Editing a nanobody against a putative restriction endonuclease domain-containing protein

The target is a putative restriction endonuclease domain-containing protein from Eubacteriales.

Target sequence: MAAPPNRGHQRIVGELYTIINNYIKKKNGRCEVDIAPFAVFLNEDDNNYVEPDISVICDEDKLNDRGCSGAPDWIIEVVSPSSRRMDYIIKLFKYRTAGVREYWIVDPEKNRITVYDFDEENGGEYSFDDVISCGIYEDLMIDFKDLQIK

Starting nanobody, numbered sequentially along the chain: EVQLVESGGGLVQPGGSLRLSCAASGFRFSRKGMSWVRQAPGKGLEWIGRIWSEGSTDYNPSLESLVTISRDNSKNTLYLQMNSLRAEDTATYYCARERGPYKPPSIFNLGYWGQGTTVTVSS

The two are predicted to dock like this:
Amino acid sequence: MAAPPNRGHQRIVGELYTIINNYIKKKNGRCEVDIAPFAVFLNEDDNNYVEPDISVICDEDKLNDRGCSGAPDWIIEVVSPSSRRMDYIIKLFKYRTAGVREYWIVDPEKNRITVYDFDEENGGEYSFDDVISCGIYEDLMIDFKDLQIK
Amino acid sequence: EVQLVESGGGLVQPGGSLRLSCAASGFRFSRKGMSWVRQAPGKGLEWIGRIWSEGSTDYNPSLESLVTISRDNSKNTLYLQMNSLRAEDTATYYCARERGPYKPPSIFNLGYWGQGTTVTVSS
């Protein structure tokens, strides 16, 4: 049995979900935000699925009772020590090639948020002292100081 | 730099048809929702409709039978086809980029506006 995610990981995922979901509800956005466990079948191949910590899906035709068929618009992974190489290297390639529009790697141990904007073919590196906007909702600002769990 | 440039406006007779174009640059056009808005002389802004990145459209119900929005992602161009034009369709027509995928249309959810192109419907 794999070790459960630590408390810090789970609290960051929960806070990010809350911020994003509250924004979408307040603004009456069309996207759905889902948290793991939630199956994402990136290439419509039943054997090639992931369970991202956070998935934002804006095309409801991709959603069904099994999860998401196709690439979410925005994926956020919160890094644990055991997942770091997977999140920074292997998942980056998988998500880019599958058509994910935006990928965030939130690494609390390194005090770092890495943003890949595949639409603009750019990105940035930030810290938990920063306010970060996403490309999916241009005026959604996430203040990472509010996510510093101590 | 995001730029949106409308073209195709001009004088047209009542009952005529016109296609407006909006040339986009400075962003990945194929990934963004786009809207058309008009402003008749002395009137407020009136939202016409929008097209999402996957091609689905939403229209102002009062204009739905008169207009068609399309996009050509290979040319980074948004189109507005207008048919059976009347004097009340005289306006400046703007294209604008959606700030994000929002269900209800709102001009306040539109960022980066073009300068507009003027359509005059007159005999």
């Amino acid at each position: 049995m794999a070790a459960p995610p630590n408390r810090g990981h789970q609290r960051i995922v929960g806070e990010l979900y809350t911020i994003i979901n509250n924004y979408i509800k307040k603004k009456n956005g069309r996207c759905e935000v889902d948290i793991a466990p939630f199956a994402v079948f990136l290439n419509e191949d039943d054997n090639n699925y992931v369970e991202p910590d956070i998935s934002v899906i804006c095309d409801e035709d991709k959603l069904n009772d099994r999860g998401c068929s196709g690439a979410p618009d925005w994926i956020i992974e919160v890094v644990s020590p055991s997942s770091r190489r997977m999140d920074y290297i292997i998942k980056l390639f998988k998500y880019r090639t599958a058509g994910v529009r935006e990928y965030w790697i939130v690494d609390p141990e390194k005090n770092r948020i890495t943003v890949y904007d595949f639409d603009e073919e750019n990105g940035g590196e930030y810290s938990f002292d920063d306010v970060i906007s996403c490309g999916i909702y241009e005026d959604l600002m996430i203040d990472f100081k509010d996510l510093q769990i101590k | 730099e995001v730029q949106l440039v409308e073209s195709g406006g001009g004088l047209v007779q009542p009952g005529g048809s016109l296609r407006l174009s909006c040339a986009a640059s400075g962003f990945r056009f194929s990934r963004k929702g786009m809207s058309w808005v008009r402003q008749a002389p002395g009137k407020g802004l009136e939202w016409i409709g929008r097209i999402w990145s996957e091609g689905s459209t939403d229209y102002n119900p009062s204009l739905e039978s008169l207009v068609t929005i399309s996009r050509d992602n290979s040319k980074n161009t948004l189109y507005l086809q207008m048919n059976s034009l009347r004097a009340e369709d005289t306006a400046t027509y703007y294209c604008a980029r959606e700030r994000g995928p929002y269900k209800p249309p709102s001009i306040f959810n539109l960022g980066y506006w073009g300068q507009g192109t003027t359509v005059t419907v007159s005999s």

Every structure here, and every change in binding, is a computed estimate rather than a measurement.

Problem: Would K to E at position 103, in the binder's CDR3, disrupt binding to the target?

Solution: Yes, predicted binding weakens, so the starting design remains the parent, the design on which the next step builds. K103 makes a backbone-to-backbone hydrogen bond with target N28 and lies against N28, G29 and R30. Glutamate might seem a good partner for that arginine, but the variant cannot be placed reliably on the target. Lysine's longer side chain may fit this loop better.

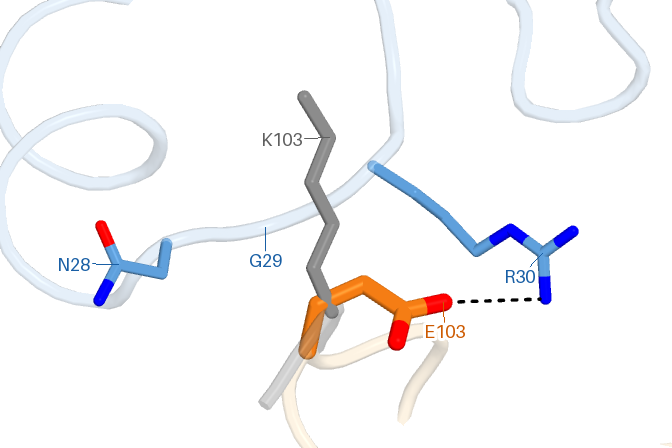
K to E at position 103, with the old side chain in gray, the new one in orange and target N28, G29 and R30 in blue. Dashes in these pictures mark polar contacts in a single prediction; the description keeps to bonds found in a majority of the models.

Problem: Would R to L at position 99, in CDR3, help or hurt the interaction?

Solution: It is predicted to help, and this variant becomes the parent. Leucine keeps arginine's backbone hydrogen bond with target E138 and also rests against that residue, which suggests that fit matters more here than positive charge. Elsewhere, binder R28 settles against target E121 and binder N109 gains a hydrogen bond to target K27, while binder E54 loses its salt bridge with target R30.

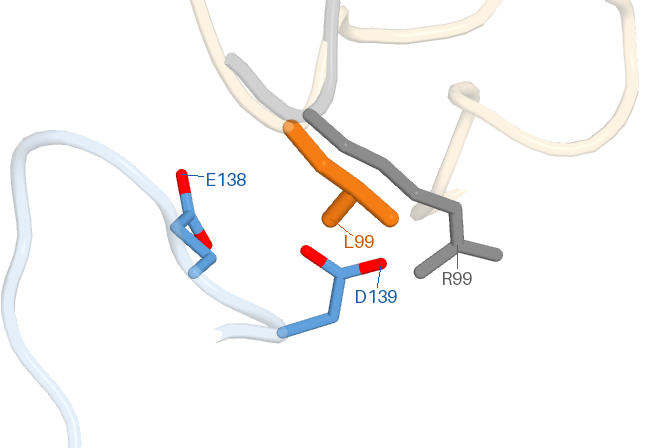
R to L at position 99, beside target E138 and D139.

Problem: Estimate whether W to D at position 52, in CDR2, improves, impairs or maintains binding.

Solution: It is expected to impair binding severely, and the parent stays. W52 lies against target R30, whereas the aspartate variant has no dependable bound structure. A broad aromatic ring is a good surface for an arginine to rest on, and a small opposite charge is apparently no substitute.

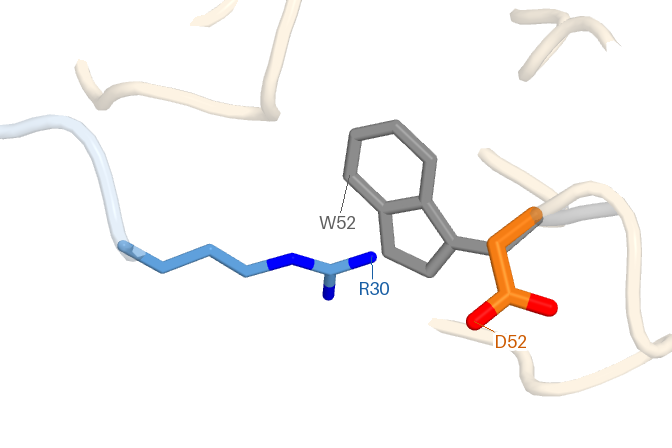
W to D at position 52, overlaid on the parent's pose beside target R30.

Problem: After Y to W at position 102, in CDR3, does binding go down?

Solution: Yes, predicted binding falls sharply, and the edit is dropped. In the parent, Y102 hydrogen bonds to target Y23 and D139 and sits against target K27 and Y137. The variant's contacts are uncertain. Tryptophan is still aromatic, but it is bulkier and lacks the hydroxyl, so it probably cannot reproduce this combination of packing and hydrogen bonding.

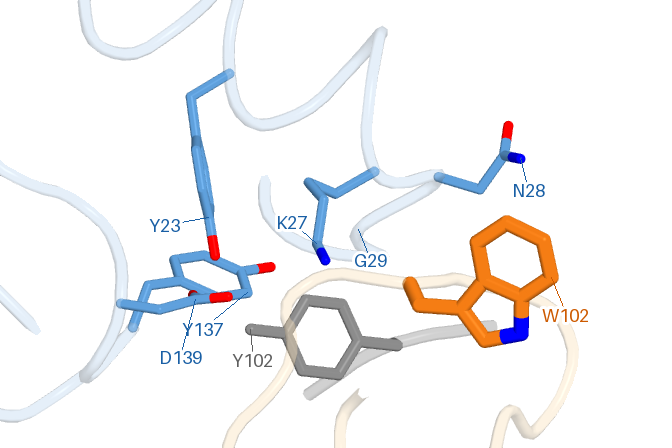
Y to W at position 102, overlaid on the parent's pose with target Y23, K27, N28, G29, Y137 and D139.

Problem: Does G to A at position 100, in CDR3, make the nanobody less effective at binding?

Solution: Yes, far less effective in the prediction, so glycine stays. G100 only grazes target I136 and Y137, and the alanine variant has no clear placement, so contacts do not explain a loss this large. The loop may need a backbone shape that glycine adopts easily, or may lack room for a methyl group.

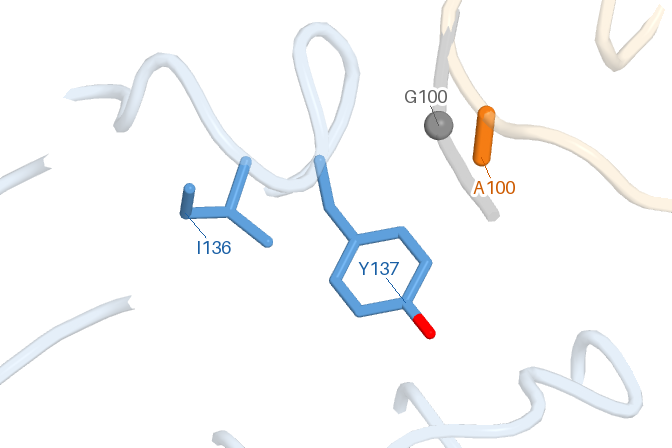
G to A at position 100, overlaid on the parent's pose near target I136 and Y137.

Problem: Would you expect L to V at position 99, in CDR3, to loosen the binder's hold?

Solution: Yes, the modelled hold loosens greatly, and leucine is kept. L99 both leans on target E138 and bonds to its backbone; whether valine does either is unclear. Valine is shorter and branches next to the main chain, which may spoil its reach or the backbone pairing. Being hydrophobic does not seem to be enough.

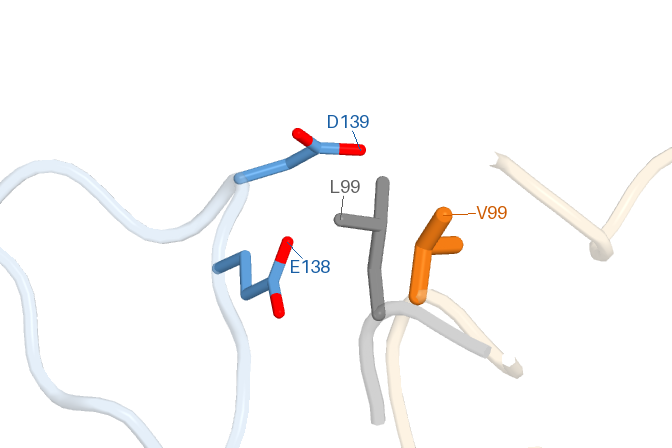
L to V at position 99, beside target E138 and D139.

Problem: Would K to N at position 103, in CDR3, disrupt binding?

Solution: Yes, computed binding declines, and the parent is unchanged. Its K103 bonds to the backbone of target N28 and runs along G29 and R30, while the variant yields no trustworthy arrangement. Neutral asparagine loses ground as acidic glutamate did, which points to the loss of lysine's length or positive charge as the cause.

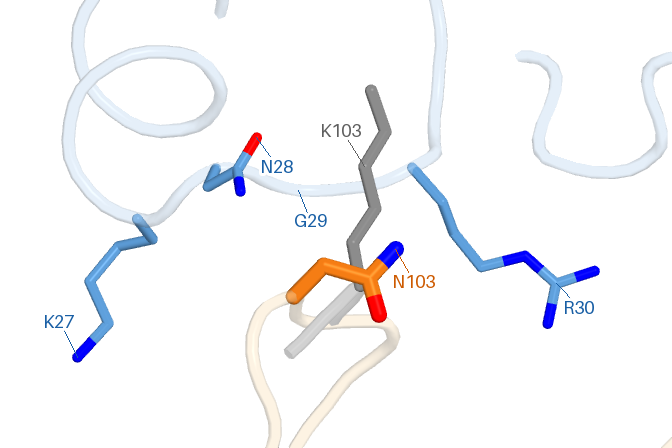
K to N at position 103, with target K27, N28, G29 and R30.

Problem: Would Y to V at position 102, in CDR3, help or hurt the interaction?

Solution: It is predicted to hurt badly, so tyrosine remains. How the variant would sit is unresolved, but a valine side chain cannot hydrogen bond to target Y23 or D139 and offers less surface to K27 and Y137. With both a larger and a smaller replacement faring poorly, the site appears to favor tyrosine's particular shape and hydroxyl.

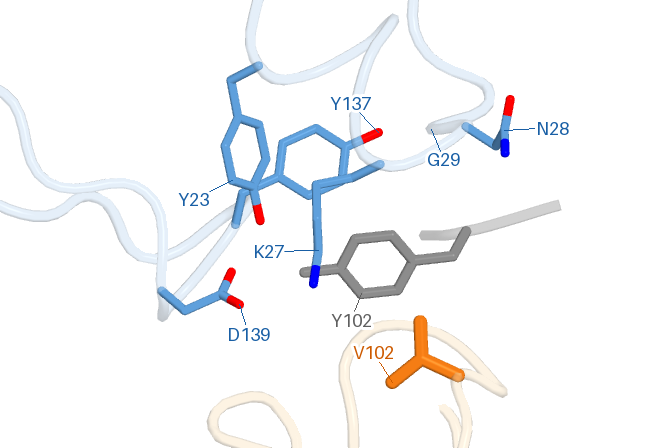
Y to V at position 102, overlaid on the parent's pose with target Y23, K27, N28, G29, Y137 and D139.

Problem: Estimate whether P to Y at position 101, in CDR3, improves, impairs or maintains binding.

Solution: The estimate is a large impairment, and the edit is set aside. Binder P101 nestles against target R30, C31, C58, I136 and Y137, and its backbone hydrogen bonds to R30 and Y137. No convincing complex emerges with tyrosine. Its large ring probably overfills this spot, and the loop may also miss proline's rigidity.

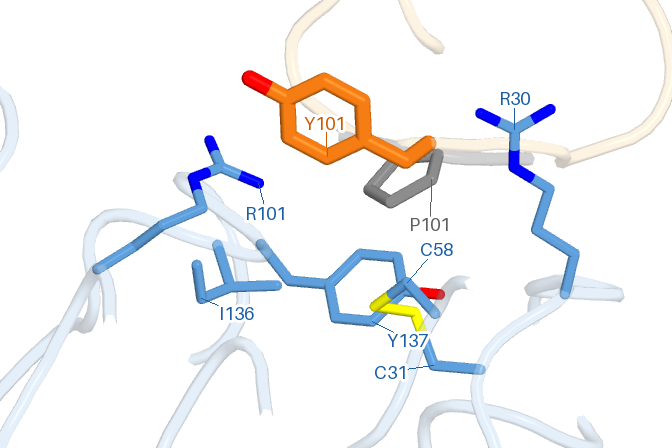
P to Y at position 101, overlaid on the parent's pose among target R30, C31, C58, R101, I136 and Y137.

Problem: After W to S at position 52, in CDR2, does binding go down?

Solution: Yes, modelled binding drops steeply, and tryptophan is retained. The variant's position on the target is uncertain, but serine is too small to replace the ring that meets target R30. Since serine is neutral, this step suggests that the missing surface also accounts for much of the loss with aspartate.

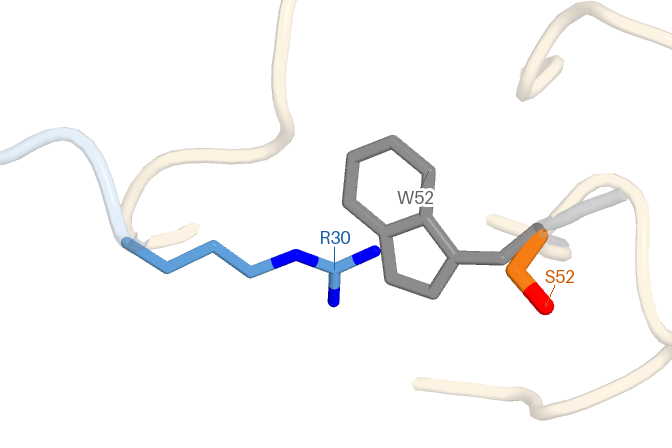
W to S at position 52, overlaid on the parent's pose beside target R30.

Problem: Does K to L at position 103, in CDR3, make the binder less effective?

Solution: Yes, it is predicted to bind far less effectively, so lysine stays. Leucine could in principle mimic lysine's hydrocarbon stretch along target G29 and R30, yet the variant finds no reliable fit. It costs more than either polar replacement, suggesting that this position prefers a long, unbranched side chain with a water-friendly tip.

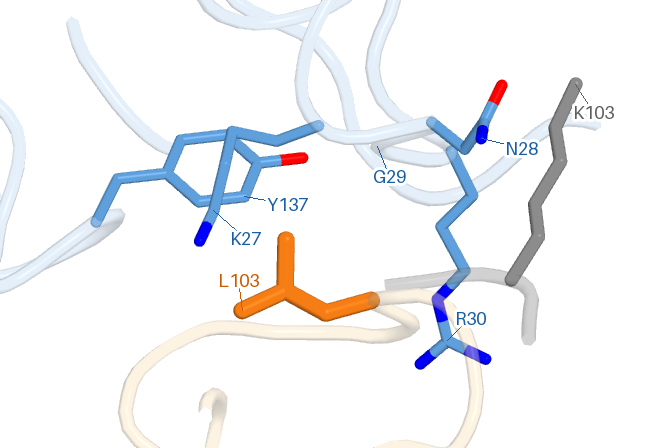
K to L at position 103, overlaid on the parent's pose with target K27, N28, G29, R30 and Y137.

Problem: Would you expect L to P at position 99, in CDR3, to loosen the binder's hold?

Solution: Yes, a much looser hold is predicted, and the parent stands. L99 pairs its backbone with that of target E138 and adds side-chain packing. Proline has no amide hydrogen to donate and restricts the main chain, so it could upset both contacts, though the variant's structure is too uncertain to show this.

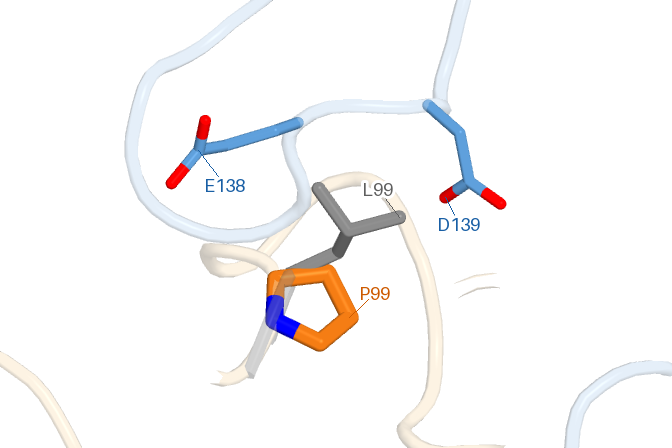
L to P at position 99, overlaid on the parent's pose beside target E138 and D139.

Problem: Would R to E at position 28, in CDR1, disrupt binding?

Solution: Yes, predicted binding is heavily disrupted, and arginine is kept. Binder R28 lies against target D119 and E121, hydrogen bonding to the backbone of the first and forming a salt bridge with the second. The variant cannot be positioned with confidence, but this acidic patch would probably repel glutamate.

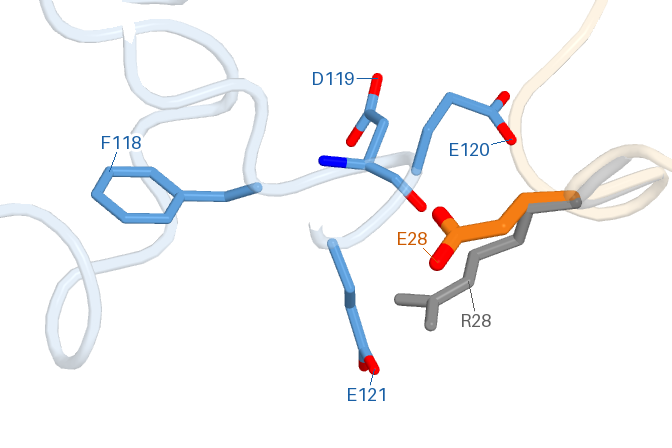
R to E at position 28, overlaid on the parent's pose with target F118, D119, E120 and E121.

Problem: Would P to D at position 104, in CDR3, help or hurt the interaction?

Solution: It is predicted to help greatly, and the edit joins L99 in a new parent. Proline simply rests against target N28, whereas aspartate forms a hydrogen bond with it. Binder L99 also gains contact with target D139. A carboxylate is a natural partner for asparagine's amide, and removing proline may additionally let the loop settle more closely.

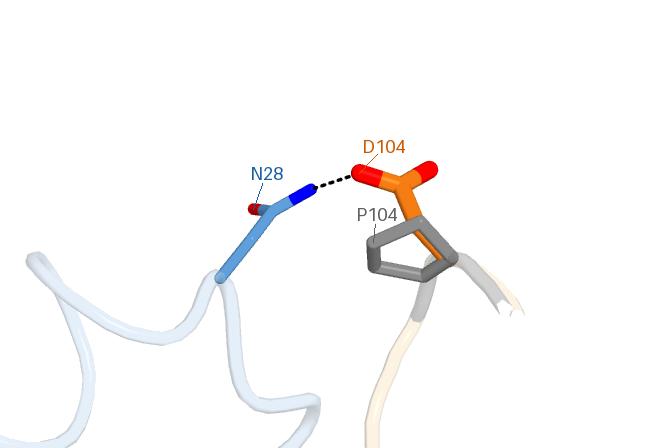
P to D at position 104, beside target N28.

Problem: Estimate whether R to H at position 97, in CDR3, improves, impairs or maintains binding.

Solution: It is expected to impair binding strongly, so the new parent stays. R97 forms a salt bridge with target E138, while histidine leaves the bound arrangement in doubt. Shorter and mostly uncharged at neutral pH, histidine is unlikely to sustain that bridge.

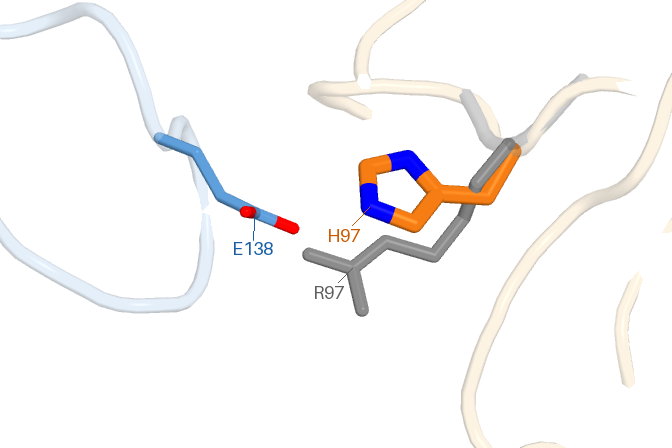
R to H at position 97, overlaid on the parent's pose near target E138.

Problem: After R to S at position 97, in CDR3, does binding go down?

Solution: Yes, computed binding goes far down, and the edit is discarded. The salt bridge with target E138 disappears, and serine makes no lasting contact of its own. Binder K32 also loses its hydrogen bond to the backbone of target G135 and its closeness to the like-charged target R101, while binder N109 loses its bond to target K27. Arginine's bridge may therefore help seat the wider interface.

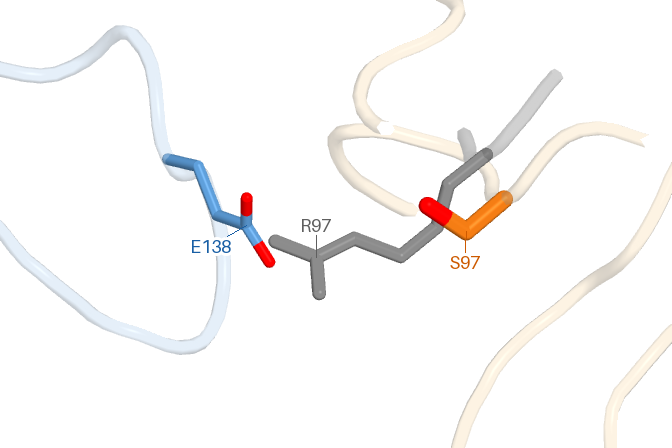
R to S at position 97, near target E138.

Problem: Does Y to E at position 112, in CDR3, make the binder less effective?

Solution: Yes, predicted binding is much weaker, and the parent keeps its tyrosine. Y112 only brushes target E138, and the variant gives no firm picture, so the contacts leave the size of the loss unexplained. Glutamate might repel E138, or the tyrosine ring might support the binder's own loop.

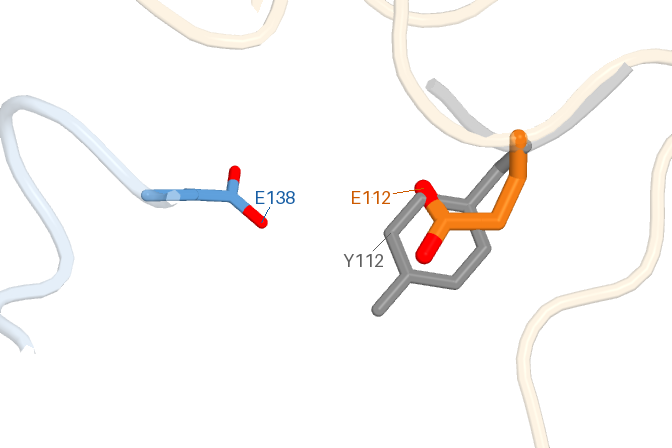
Y to E at position 112, overlaid on the parent's pose near target E138.

The best design of the series carries R to L at position 99 and P to D at position 104. It ranks far above the start in predicted binding, and its interface is modelled with moderate confidence.

Final nanobody: EVQLVESGGGLVQPGGSLRLSCAASGFRFSRKGMSWVRQAPGKGLEWIGRIWSEGSTDYNPSLESLVTISRDNSKNTLYLQMNSLRAEDTATYYCARELGPYKDPSIFNLGYWGQGTTVTVSS

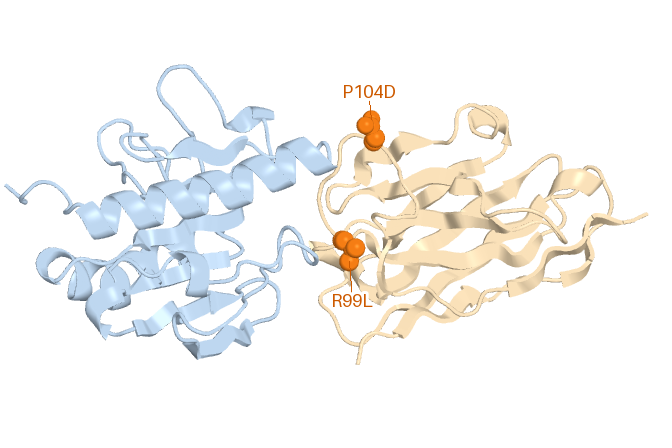
The whole final complex, with the target in pale blue, the binder in pale orange and the side chains that differ from the start as orange spheres.

Against this target, the predictions favor a CDR3 that engages two target loops, around N28 to R30 and I136 to D139. That means arginine at binder position 97 to pair with target E138, leucine at 99 to lie against E138 and D139, glycine at 100 and a compact proline at 101. They also favor tyrosine at 102 for packing and a hydrogen bond to target Y23, a long lysine at 103, and aspartate at 104 to bond with target N28.

Outside CDR3, they favor tryptophan at 52 against target R30 and a positive arginine at 28 facing target D119 and E121. Binder R31, K32 and N109 add polar contacts, though no step tests them. The edits to avoid, by these predictions, are acids at 28 or 112, small residues at 52, shorter side chains at 97 or 103, added bulk at 100 or 101, proline at 99, and even seemingly mild swaps such as valine at 99 or tryptophan at 102.